# Side-chain chemistry at an antibody interface with GlpE

The site on GlpE, a thiosulfate sulfurtransferase from Gammaproteobacteria, posed a problem of mixed chemistry. Hydrophobic side chains lay among amides and charges of both signs, so an antibody had to cover nonpolar surface while accommodating groups that are costly to remove from water. All structures and binding outcomes described here were computed, and none was measured.

Target sequence: MQRHFKHISVEDARSLMAEEAVQLVDIRDPDSHAQNHIQGSIRVDNQNLKEFLDQADRKVPLIVYCYHGNASQSAAEFMGQQGFEQAYSLDGGFKRWHDLSQMDHSG

Starting antibody Fv: VH: EVQLVESGGGLVKPGGSLKLSCAASGFTIDTNLMSWVRQTPEKRLEWVAMIWNSFDQIYYPDSVKGRFTISRDNAKNTLYLQMSSLRSEDTAMYYCARIDIFQGIDYWGQGTLVTVSA VL: DIQMTQSPASQSASLGESVTITCLASQTLFYSLAWYQQKPGKSPQLLIYAADILMDGVPSRFSGSGSGTKFSFKISSLQAEDFVSYYCQQYRVTPYTFGGGTKLEIK

Co-folded model of the target and the binder:
């Protein structure tokens, strides 16, 4: 079965974001997104998925994240099937992203 | 509150036709992926039709392709399943279902029974 | 089509025991696997999605695990209401297919 997405670590995601424009998609529930999310990410669910797909640039790298990096793999696979040339699932999800941000700022 | 209410089931002879309806409330079917799933007397669950109007996509398994037609009336917020050339193996409880591509089937109706018997 | 093989088809157990139900997929699902509970005379209800995420309101005695092609569903400390039927389902690719089901019966 042909795979349409790649894994990306938080460290590599930060590097990519420093070098290029990146599209970030949060598939977590609305309350989780509202409480805290990766800056610049868009929350996507079934209700706004078509609008997102109609407006998104398939040539810009897309990173999809969830809570822990599991469900985002299935979502990134779907996005790759929709023509995103570089569809990624963020390993460790928002949990890992947040943990590394805290470690960077704790003295 | 999300609700799905099926109707139109009944007893029909082989070769006959039947149209099922599913009235939706609490959300609009226009922007959602909708499906019909049946449960046979042996308790097997079988997907039989899916429609995602936003992406102009309709799917059928080979077992019903050409005989069943899924459709909807967005103004009535109602999903339909037109069944024709019915066979005894089409006997089942037919459920209307909402599909979330990230979660699977998140809401099921109560079902409507279709019995195909001579 | 992705074939789902669910085992066991039936299982007897006593109150307070734990049970594990297994689903095998013929192709990788990544994490696109759901578990449903069906009480007699009722429609199925979604308990677990993305292999291991519980729906709101689902008791913590239910859990899911696995990825790829092998998935497990566990009920710890069985309650009287748990002796019903359970189904897995893949939702990675159409047609979305179900396991054959498992009926839990009180010993």
């Amino acid at each position: 079965m042909q795979r349409h997405f790649k894994h990306i670590s938080v460290e590599d995601a930060r590097s990519l974001m420093a070098e290029e424009a990146v599209q970030l998609v949060d598939i977590r529930d609305p309350d989780s997104h509202a409480q805290n999310h990766i800056q610049g990410s868009i929350r996507v669910d079934n209700q706004n998925l078509k609008e997102f797909l109609d407006q998104a640039d398939r040539k810009v790298p897309l990173i999809v994240y969830c809570y822990h990096g599991n469900a985002s793999q299935s979502a990134a696979e779907f996005m790759g099937q929709q023509g995103f040339e570089q569809a990624y699932s963020l390993d460790g999800g928002f949990k890992r992203w947040h943990d590394l941000s805290q470690m960077d700022h704790s003295g | 509150e999300v609700q799905l209410v099926e109707s139109g089931g009944g007893l029909v002879k082989p070769g006959g036709s039947l149209k099922l309806s599913c009235a939706a409330s609490g959300f609009t079917i226009d922007t959602n992926l909708m499906s019909w799933v049946r449960q046979t007397p042996e308790k097997r669950l079988e997907w039989v039709a899916m429609i995602w109007n936003s992406f102009d996509q309709i799917y059928y398994p080979d077992s019903v392709k050409g005989r069943f037609t899924i459709s909807r009336d967005n103004a009535k917020n109602t999903l339909y399943l037109q069944m024709s050339s019915l066979r005894s193996e089409d006997t089942a409880m037919y459920y209307c279902a909402r599909i979330d591509i990230f979660q699977g089937i998140d809401y099921w109706g109560q079902g409507t029974l279709v019995t195909v018997s001579a | 089509d992705i074939q789902m093989t669910q085992s066991p088809a039936s299982q007897s157990a006593s109150l307070g025991e734990s049970v594990t139900i297994t689903c095998l997929a013929s192709q990788t699902l990544f994490y696109s696997l759901a578990w449903y509970q069906q009480k007699p005379g009722k429609s199925p209800q979604l308990l677990i999605y993305a292999a291991d995420i519980l729906m709101d309101g689902v008791p913590s005695r239910f859990s899911g695990s696995g990825s790829g092609t092998k998935f497990s569903f566990k009920i710890s400390s069985l309650q009287a209401e748990d002796f019903v039927s359970y189904y897995c389902q893949q939702y990675r690719v159409t047609p979305y297919t179900f396991g054959g089901g498992t009926k839990l019966e009180i010993k």

Antibody residues carry the prefix HC (heavy chain) or LC (light chain), and unprefixed numbered residues belong to GlpE. Numbering is sequential along each chain. In each round, a script mutated the best design so far, called the incumbent.

## The heavy-chain loops and CDR-L1

In round 1, predicted binding for HC Ser54→Asp with HC Asp100→Ser was far weaker than for the starting design, which remained the incumbent. HC Ser54 had rested against Lys50, and HC Asp100 had grazed Asn46. Although a carboxylate near Lys50 might seem complementary, the variant had no reliable pose, and neither mutation could be singled out.

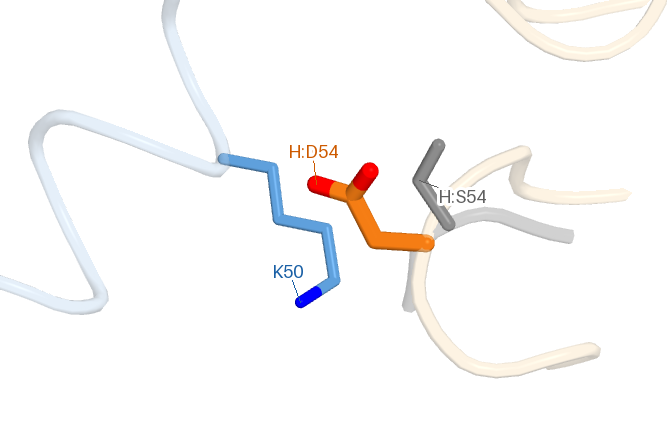
HC Ser54→Asp near Lys50, overlaid on the earlier pose, with the old side chain gray, the new one orange and target residues blue. Each close-up shows one of several predicted models, with close polar atoms joined by dashes; the text follows the consensus of the predictions, so the two can differ.

With LC Phe30→Leu and LC Tyr31→Phe in round 2, the antibody was expected to bind more strongly, and both were kept. LC Leu30 retained the packing on Phe5 and Glu77 but lost that on Arg3. LC Phe31 gave up the tyrosine's hydrogen bond to Asn70 while preserving contact with Asn70 and Gln73 and a backbone hydrogen bond to Ser74. The hydroxyl thus appeared dispensable, though the gain belonged to the pair.

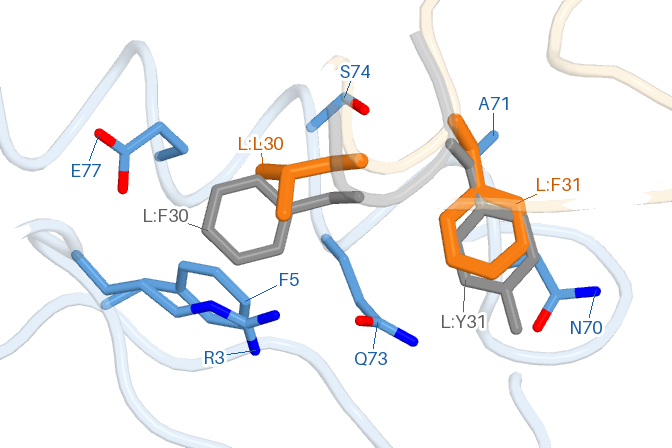
LC Phe30→Leu and LC Tyr31→Phe among Arg3, Phe5, Asn70, Gln73, Ser74 and Glu77.

For HC Phe102→Asn with LC Arg92→Lys in round 3, modelled binding suffered greatly, and the pair was discarded. HC Phe102 had covered Ile27, Val44, Asp45 and Ala75, a largely nonpolar patch that a small amide would probably fill poorly. LC Arg92 had formed a salt bridge with Glu77. No dependable pose emerged to show which change mattered more.

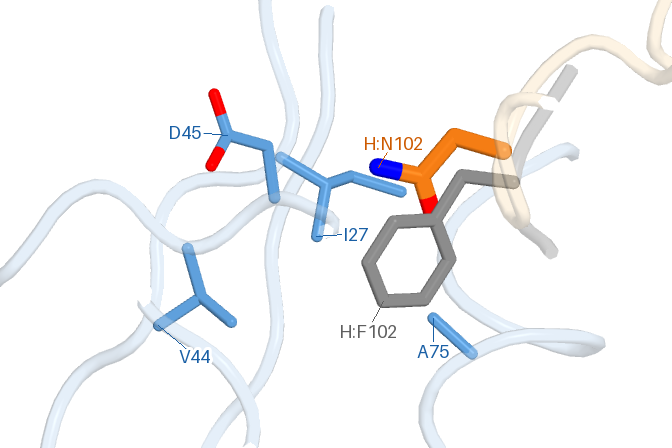
HC Phe102→Asn beside Ile27, Val44, Asp45 and Ala75.

The HC Asn53→Phe variant of round 4 was predicted to bind more strongly and became the incumbent. The asparagine had made no lasting contact, whereas the ring lay against Leu49 and Lys50, and HC Thr31 also reached Lys50. Burial of the leucine and the lysine's hydrocarbon stem plausibly outweighed the losses: HC Ser54 left Lys50, HC Phe55 left Leu53, and HC Ile99 lost its backbone hydrogen bond to Asn46.

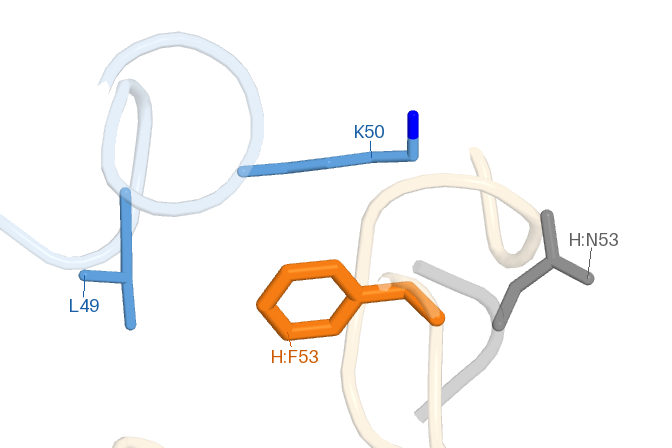
HC Asn53→Phe beside Leu49 and Lys50.

## The light chain around Ser74 and Glu77

In round 5, computed binding for LC Arg92→Lys alone was weaker than for the incumbent, so arginine stayed. It had formed a salt bridge with Glu77 and a hydrogen bond to the Gln2 backbone, while lysine merely lay against Glu77. The lysine may have carried the cost of a positive charge at the interface without those compensating interactions.

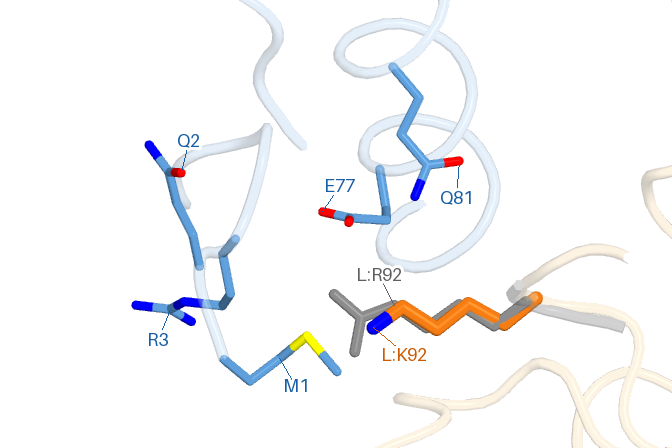
LC Arg92→Lys with Met1, Gln2, Arg3, Glu77 and Gln81.

Given LC Leu30→Thr, LC Ser32→Lys and LC Ile53→Val in round 6, the antibody was predicted to bind far less strongly, and none was retained. LC Leu30 had contacted Phe5 and Glu77, LC Ser32 had hydrogen-bonded to Ser74, and LC Ile53 had brushed Ala71. A long, charged lysine might have crowded Ser74, but with no trustworthy pose the cause remained unresolved.

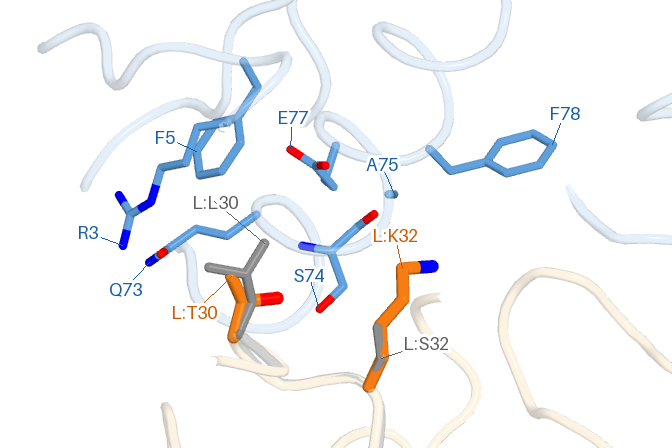
LC Leu30→Thr and LC Ser32→Lys, overlaid on the earlier pose near Phe5, Ser74 and Glu77.

With LC Ser32→Ala in round 7, predicted binding improved, and the mutation was carried forward. The serine's hydrogen bonds to Ser74 gave way to a faint contact, while LC Leu30 gained packing on Gln73 and Ser74. The smaller side chain may have let the loop settle more snugly. A hydrogen bond can contribute little when it only replaces one made with water.

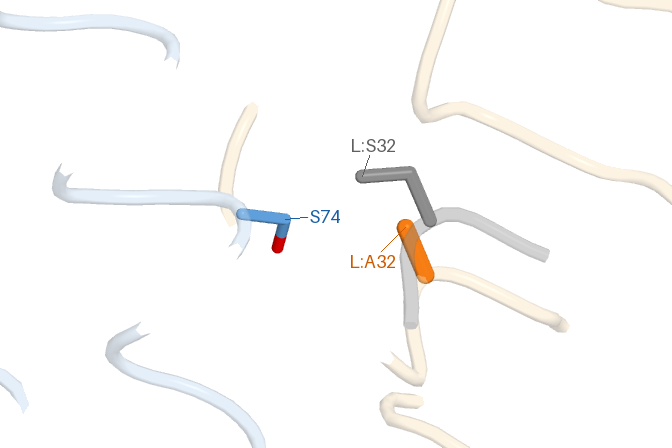
LC Ser32→Ala next to Ser74.

## The heavy chain around Asn46 and Phe78

The HC Ile99→Val variant of round 8 was expected to bind about as well as the incumbent, which was kept. Both side chains only skimmed Asn46, suggesting that the extra methyl group did little for the interface. A new contact between HC Phe102 and Leu49 brought no evident benefit.

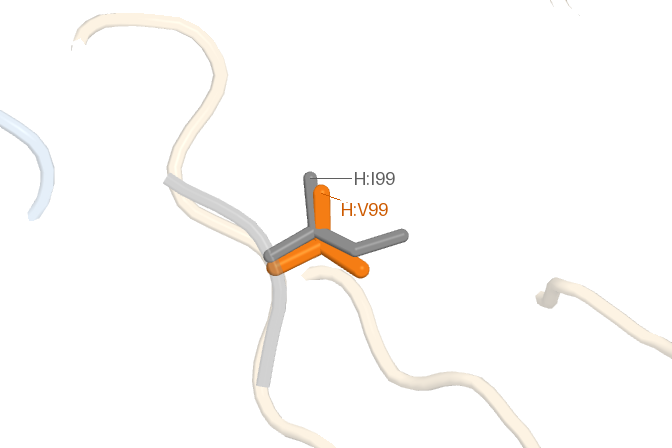
HC Ile99→Val, with no target residue close enough to be drawn.

In round 9, modelled binding for HC Asn32→Tyr was far weaker, and the mutation was rejected. A hydrogen bond to Asn46 was replaced by simple packing. HC Ile101 gained a backbone hydrogen bond to Asn46, but HC Thr31 lost Lys50, HC Phe102 lost Val44 and LC Leu30 lost Gln73. The bulky ring probably both removed a well-placed polar partner and disturbed the wider fit.

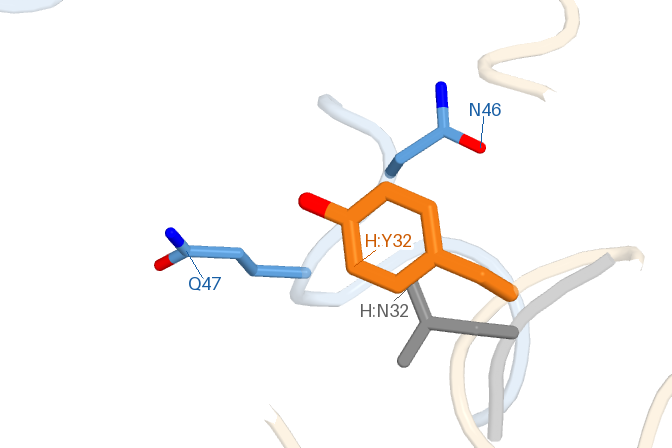
HC Asn32→Tyr beside Asn46 and Gln47.

With HC Ile101→Glu in round 10, the antibody was predicted to bind far less strongly, so isoleucine was retained. It had packed against Leu49 and Phe78, and the variant yielded no credible pose. Burying a carboxylate against these hydrocarbon side chains would presumably strip away its water without supplying a partner.

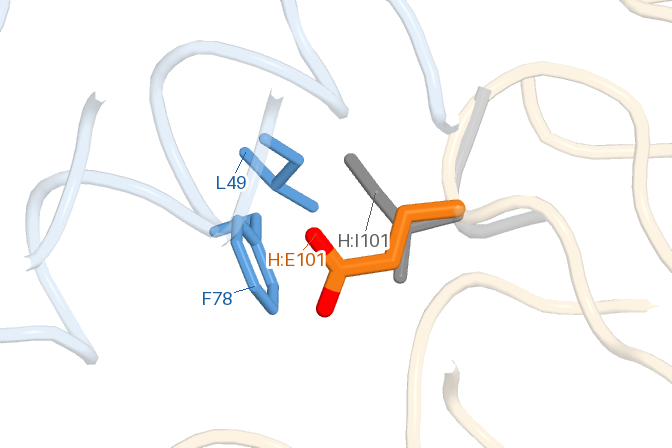
HC Ile101→Glu, overlaid on the earlier pose beside Leu49 and Phe78.

For HC Ile101→Val in round 11, computed binding was essentially unaffected, and the incumbent stood. Valine preserved the contacts with Leu49 and Phe78. Taken with the glutamate result, this suggested that nonpolar character mattered more here than exact size.

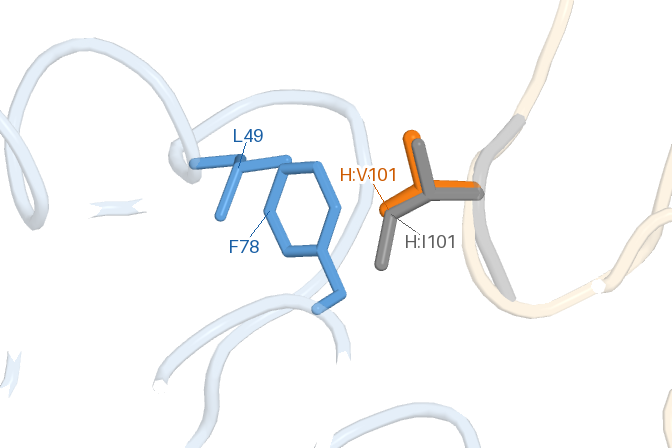
HC Ile101→Val beside Leu49 and Phe78.

The HC Asp100→Asn variant of round 12 had predicted binding on par with the incumbent and was not adopted. Both residues lay against Asn46, although HC Ile101 lost contact with Leu49 in the variant. The negative charge appeared unnecessary beside this neutral target residue.

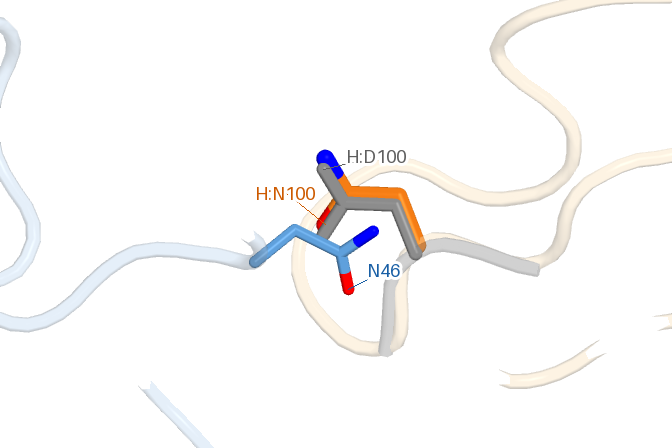
HC Asp100→Asn next to Asn46.

## The rim near Arg3 and Gln82

In round 13, modelled binding for LC Gln27→Met was about level with the incumbent, and glutamine stayed. Its marginal contact with Met1 disappeared, and methionine found no steady partner, as might be expected at an exposed edge. LC Arg92 no longer lay close to the like-charged Arg3, but no net gain followed.

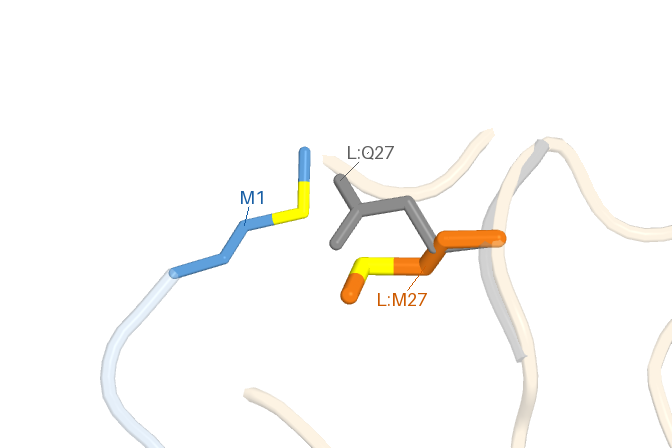
LC Gln27→Met near Met1.

With HC Gln57→Lys, HC Asp100→Asn and LC Arg92→Gln in round 14, the antibody was expected to bind more strongly, and all were adopted. HC Lys57 formed a hydrogen bond to Gln82, where glutamine had made no stable contact, and HC Asn100 remained against Asn46. LC Gln92 only brushed Met1 and Arg3, giving up the Glu77 salt bridge but also ending the like-charge approach to Arg3, on which LC Leu30 now packed.

Because HC Asp100→Asn alone had made little difference, the new hydrogen bond or the relief of repulsion may have been responsible, but neither was isolated. The salt bridge was evidently dispensable in this combination.

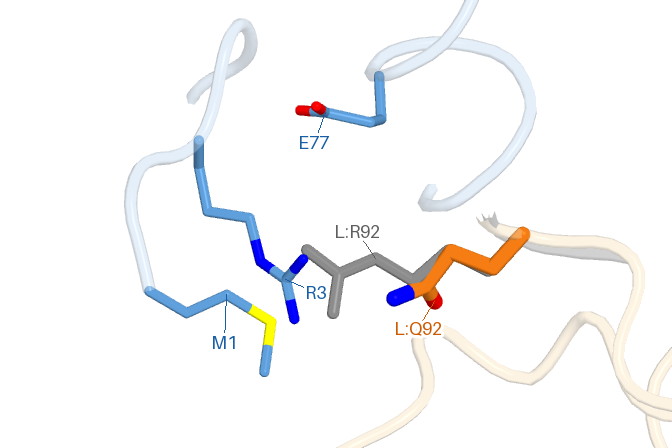
LC Arg92→Gln with Met1, Arg3 and Glu77.

## CDR-H3 and its light-chain neighbours

For HC Asn100→Leu, HC Phe102→Lys and LC Gln92→Asp in round 15, predicted binding suffered greatly, and the set was dropped. HC Leu100 still contacted Asn46, and LC Asp92 formed a salt bridge with Arg3. HC Lys102 packed on Ile27 and hydrogen-bonded to its backbone but no longer covered Val44, Asp45 or Ala75.

Elsewhere, HC Phe55 reached Leu53 and LC Val93 reached Met1, while HC Asn32 lost its bond to Asn46, HC Trp52 left Gln82 and LC Ala50 left Ala71. Removal of the ring was a plausible cause, though the mutations could not be separated.

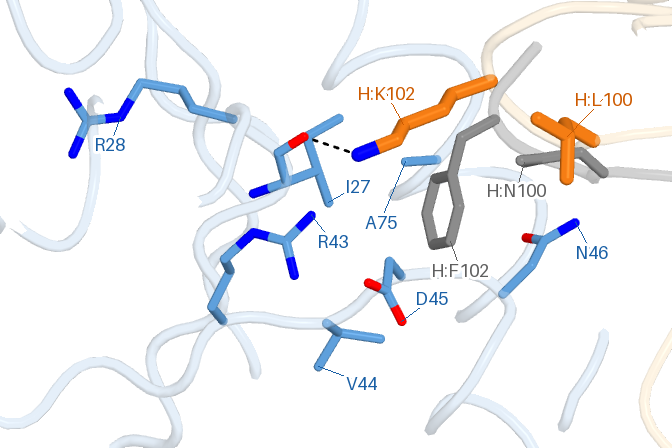
HC Phe102→Lys and HC Asn100→Leu among Ile27, Val44, Asp45, Asn46 and Ala75.

The round 16 variant, HC Asn100→Gln with LC Leu30→Met, was predicted to bind more weakly and was set aside. HC Gln100 hydrogen-bonded to the backbone and side chain of Asn46, and HC Ile101 exchanged Leu49 for Asp45 and Asn46. LC Met30 kept Phe5, Ser74 and Glu77 but lost Arg3 and Gln73, while HC Thr31 left Lys50 and HC Trp52 left Gln82. The added hydrogen bonds apparently did not repay the lost packing.

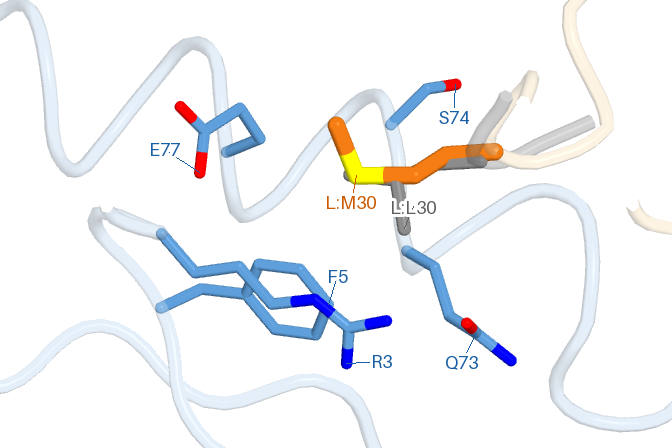
LC Leu30→Met with Arg3, Phe5, Gln73, Ser74 and Glu77.

In round 17, computed binding for HC Phe102→Pro was far weaker, and the incumbent was kept. No reliable pose was obtained. Proline could hardly span the phenylalanine's patch of Ile27, Val44, Asp45 and Ala75, and it may also have distorted the loop. This single mutation supported the importance of the ring suspected in rounds 3 and 15.

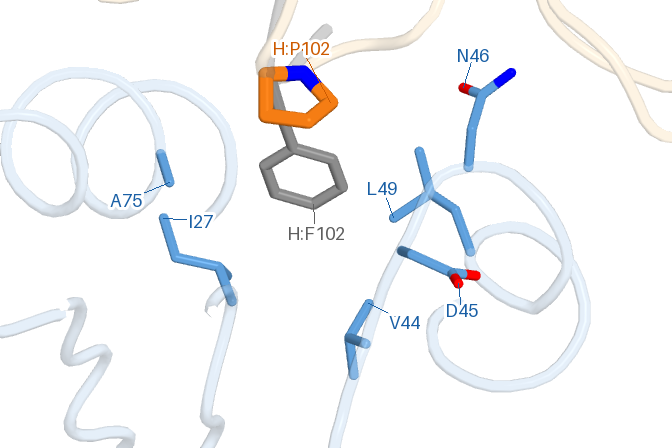
HC Phe102→Pro, overlaid on the earlier pose near Ile27, Val44, Asp45 and Ala75.

## The assembled interface

The best design overall came from round 14. It carried HC Phe53, Lys57 and Asn100 together with LC Leu30, Phe31, Ala32 and Gln92. Its interface was modelled with confidence, and its predicted binding was far stronger than that of the starting antibody.

Final Fv: VH: EVQLVESGGGLVKPGGSLKLSCAASGFTIDTNLMSWVRQTPEKRLEWVAMIWFSFDKIYYPDSVKGRFTISRDNAKNTLYLQMSSLRSEDTAMYYCARINIFQGIDYWGQGTLVTVSA VL: DIQMTQSPASQSASLGESVTITCLASQTLLFALAWYQQKPGKSPQLLIYAADILMDGVPSRFSGSGSGTKFSFKISSLQAEDFVSYYCQQYQVTPYTFGGGTKLEIK

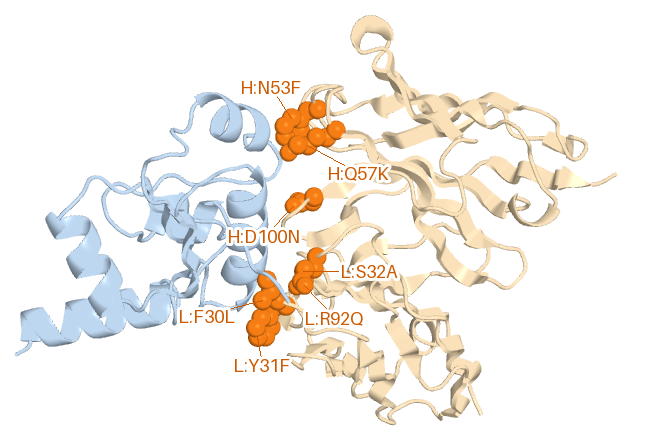
The final complex, with GlpE pale blue, the antibody pale orange and side chains that differ from the start as orange spheres.

The predictions favored a nonpolar heavy-chain core: a large ring at HC 102 over Ile27, Val44 and Ala75, isoleucine or valine at HC 101 against Leu49 and Phe78, and phenylalanine at HC 53 across Leu49, Lys50 and Leu53. HC Trp52, never varied, also covered Phe78. Beside Asn46, they favored the compact hydrogen-bonding HC Asn32 and accepted either aspartate or asparagine at HC 100.

On the light chain, the preferred arrangement was leucine at LC 30 against Phe5 and Glu77, phenylalanine at LC 31 against Asn70 and Gln73, and a small alanine at LC 32 near Ser74. At the rim, neutral LC Gln92 near Arg3 and HC Lys57 reaching Gln82 were favored as part of a combination. The predictions argued against charge at HC 101, loss of the ring at HC 102, tyrosine at HC 32, lysine at LC 92, and adding polar contacts at the expense of established packing.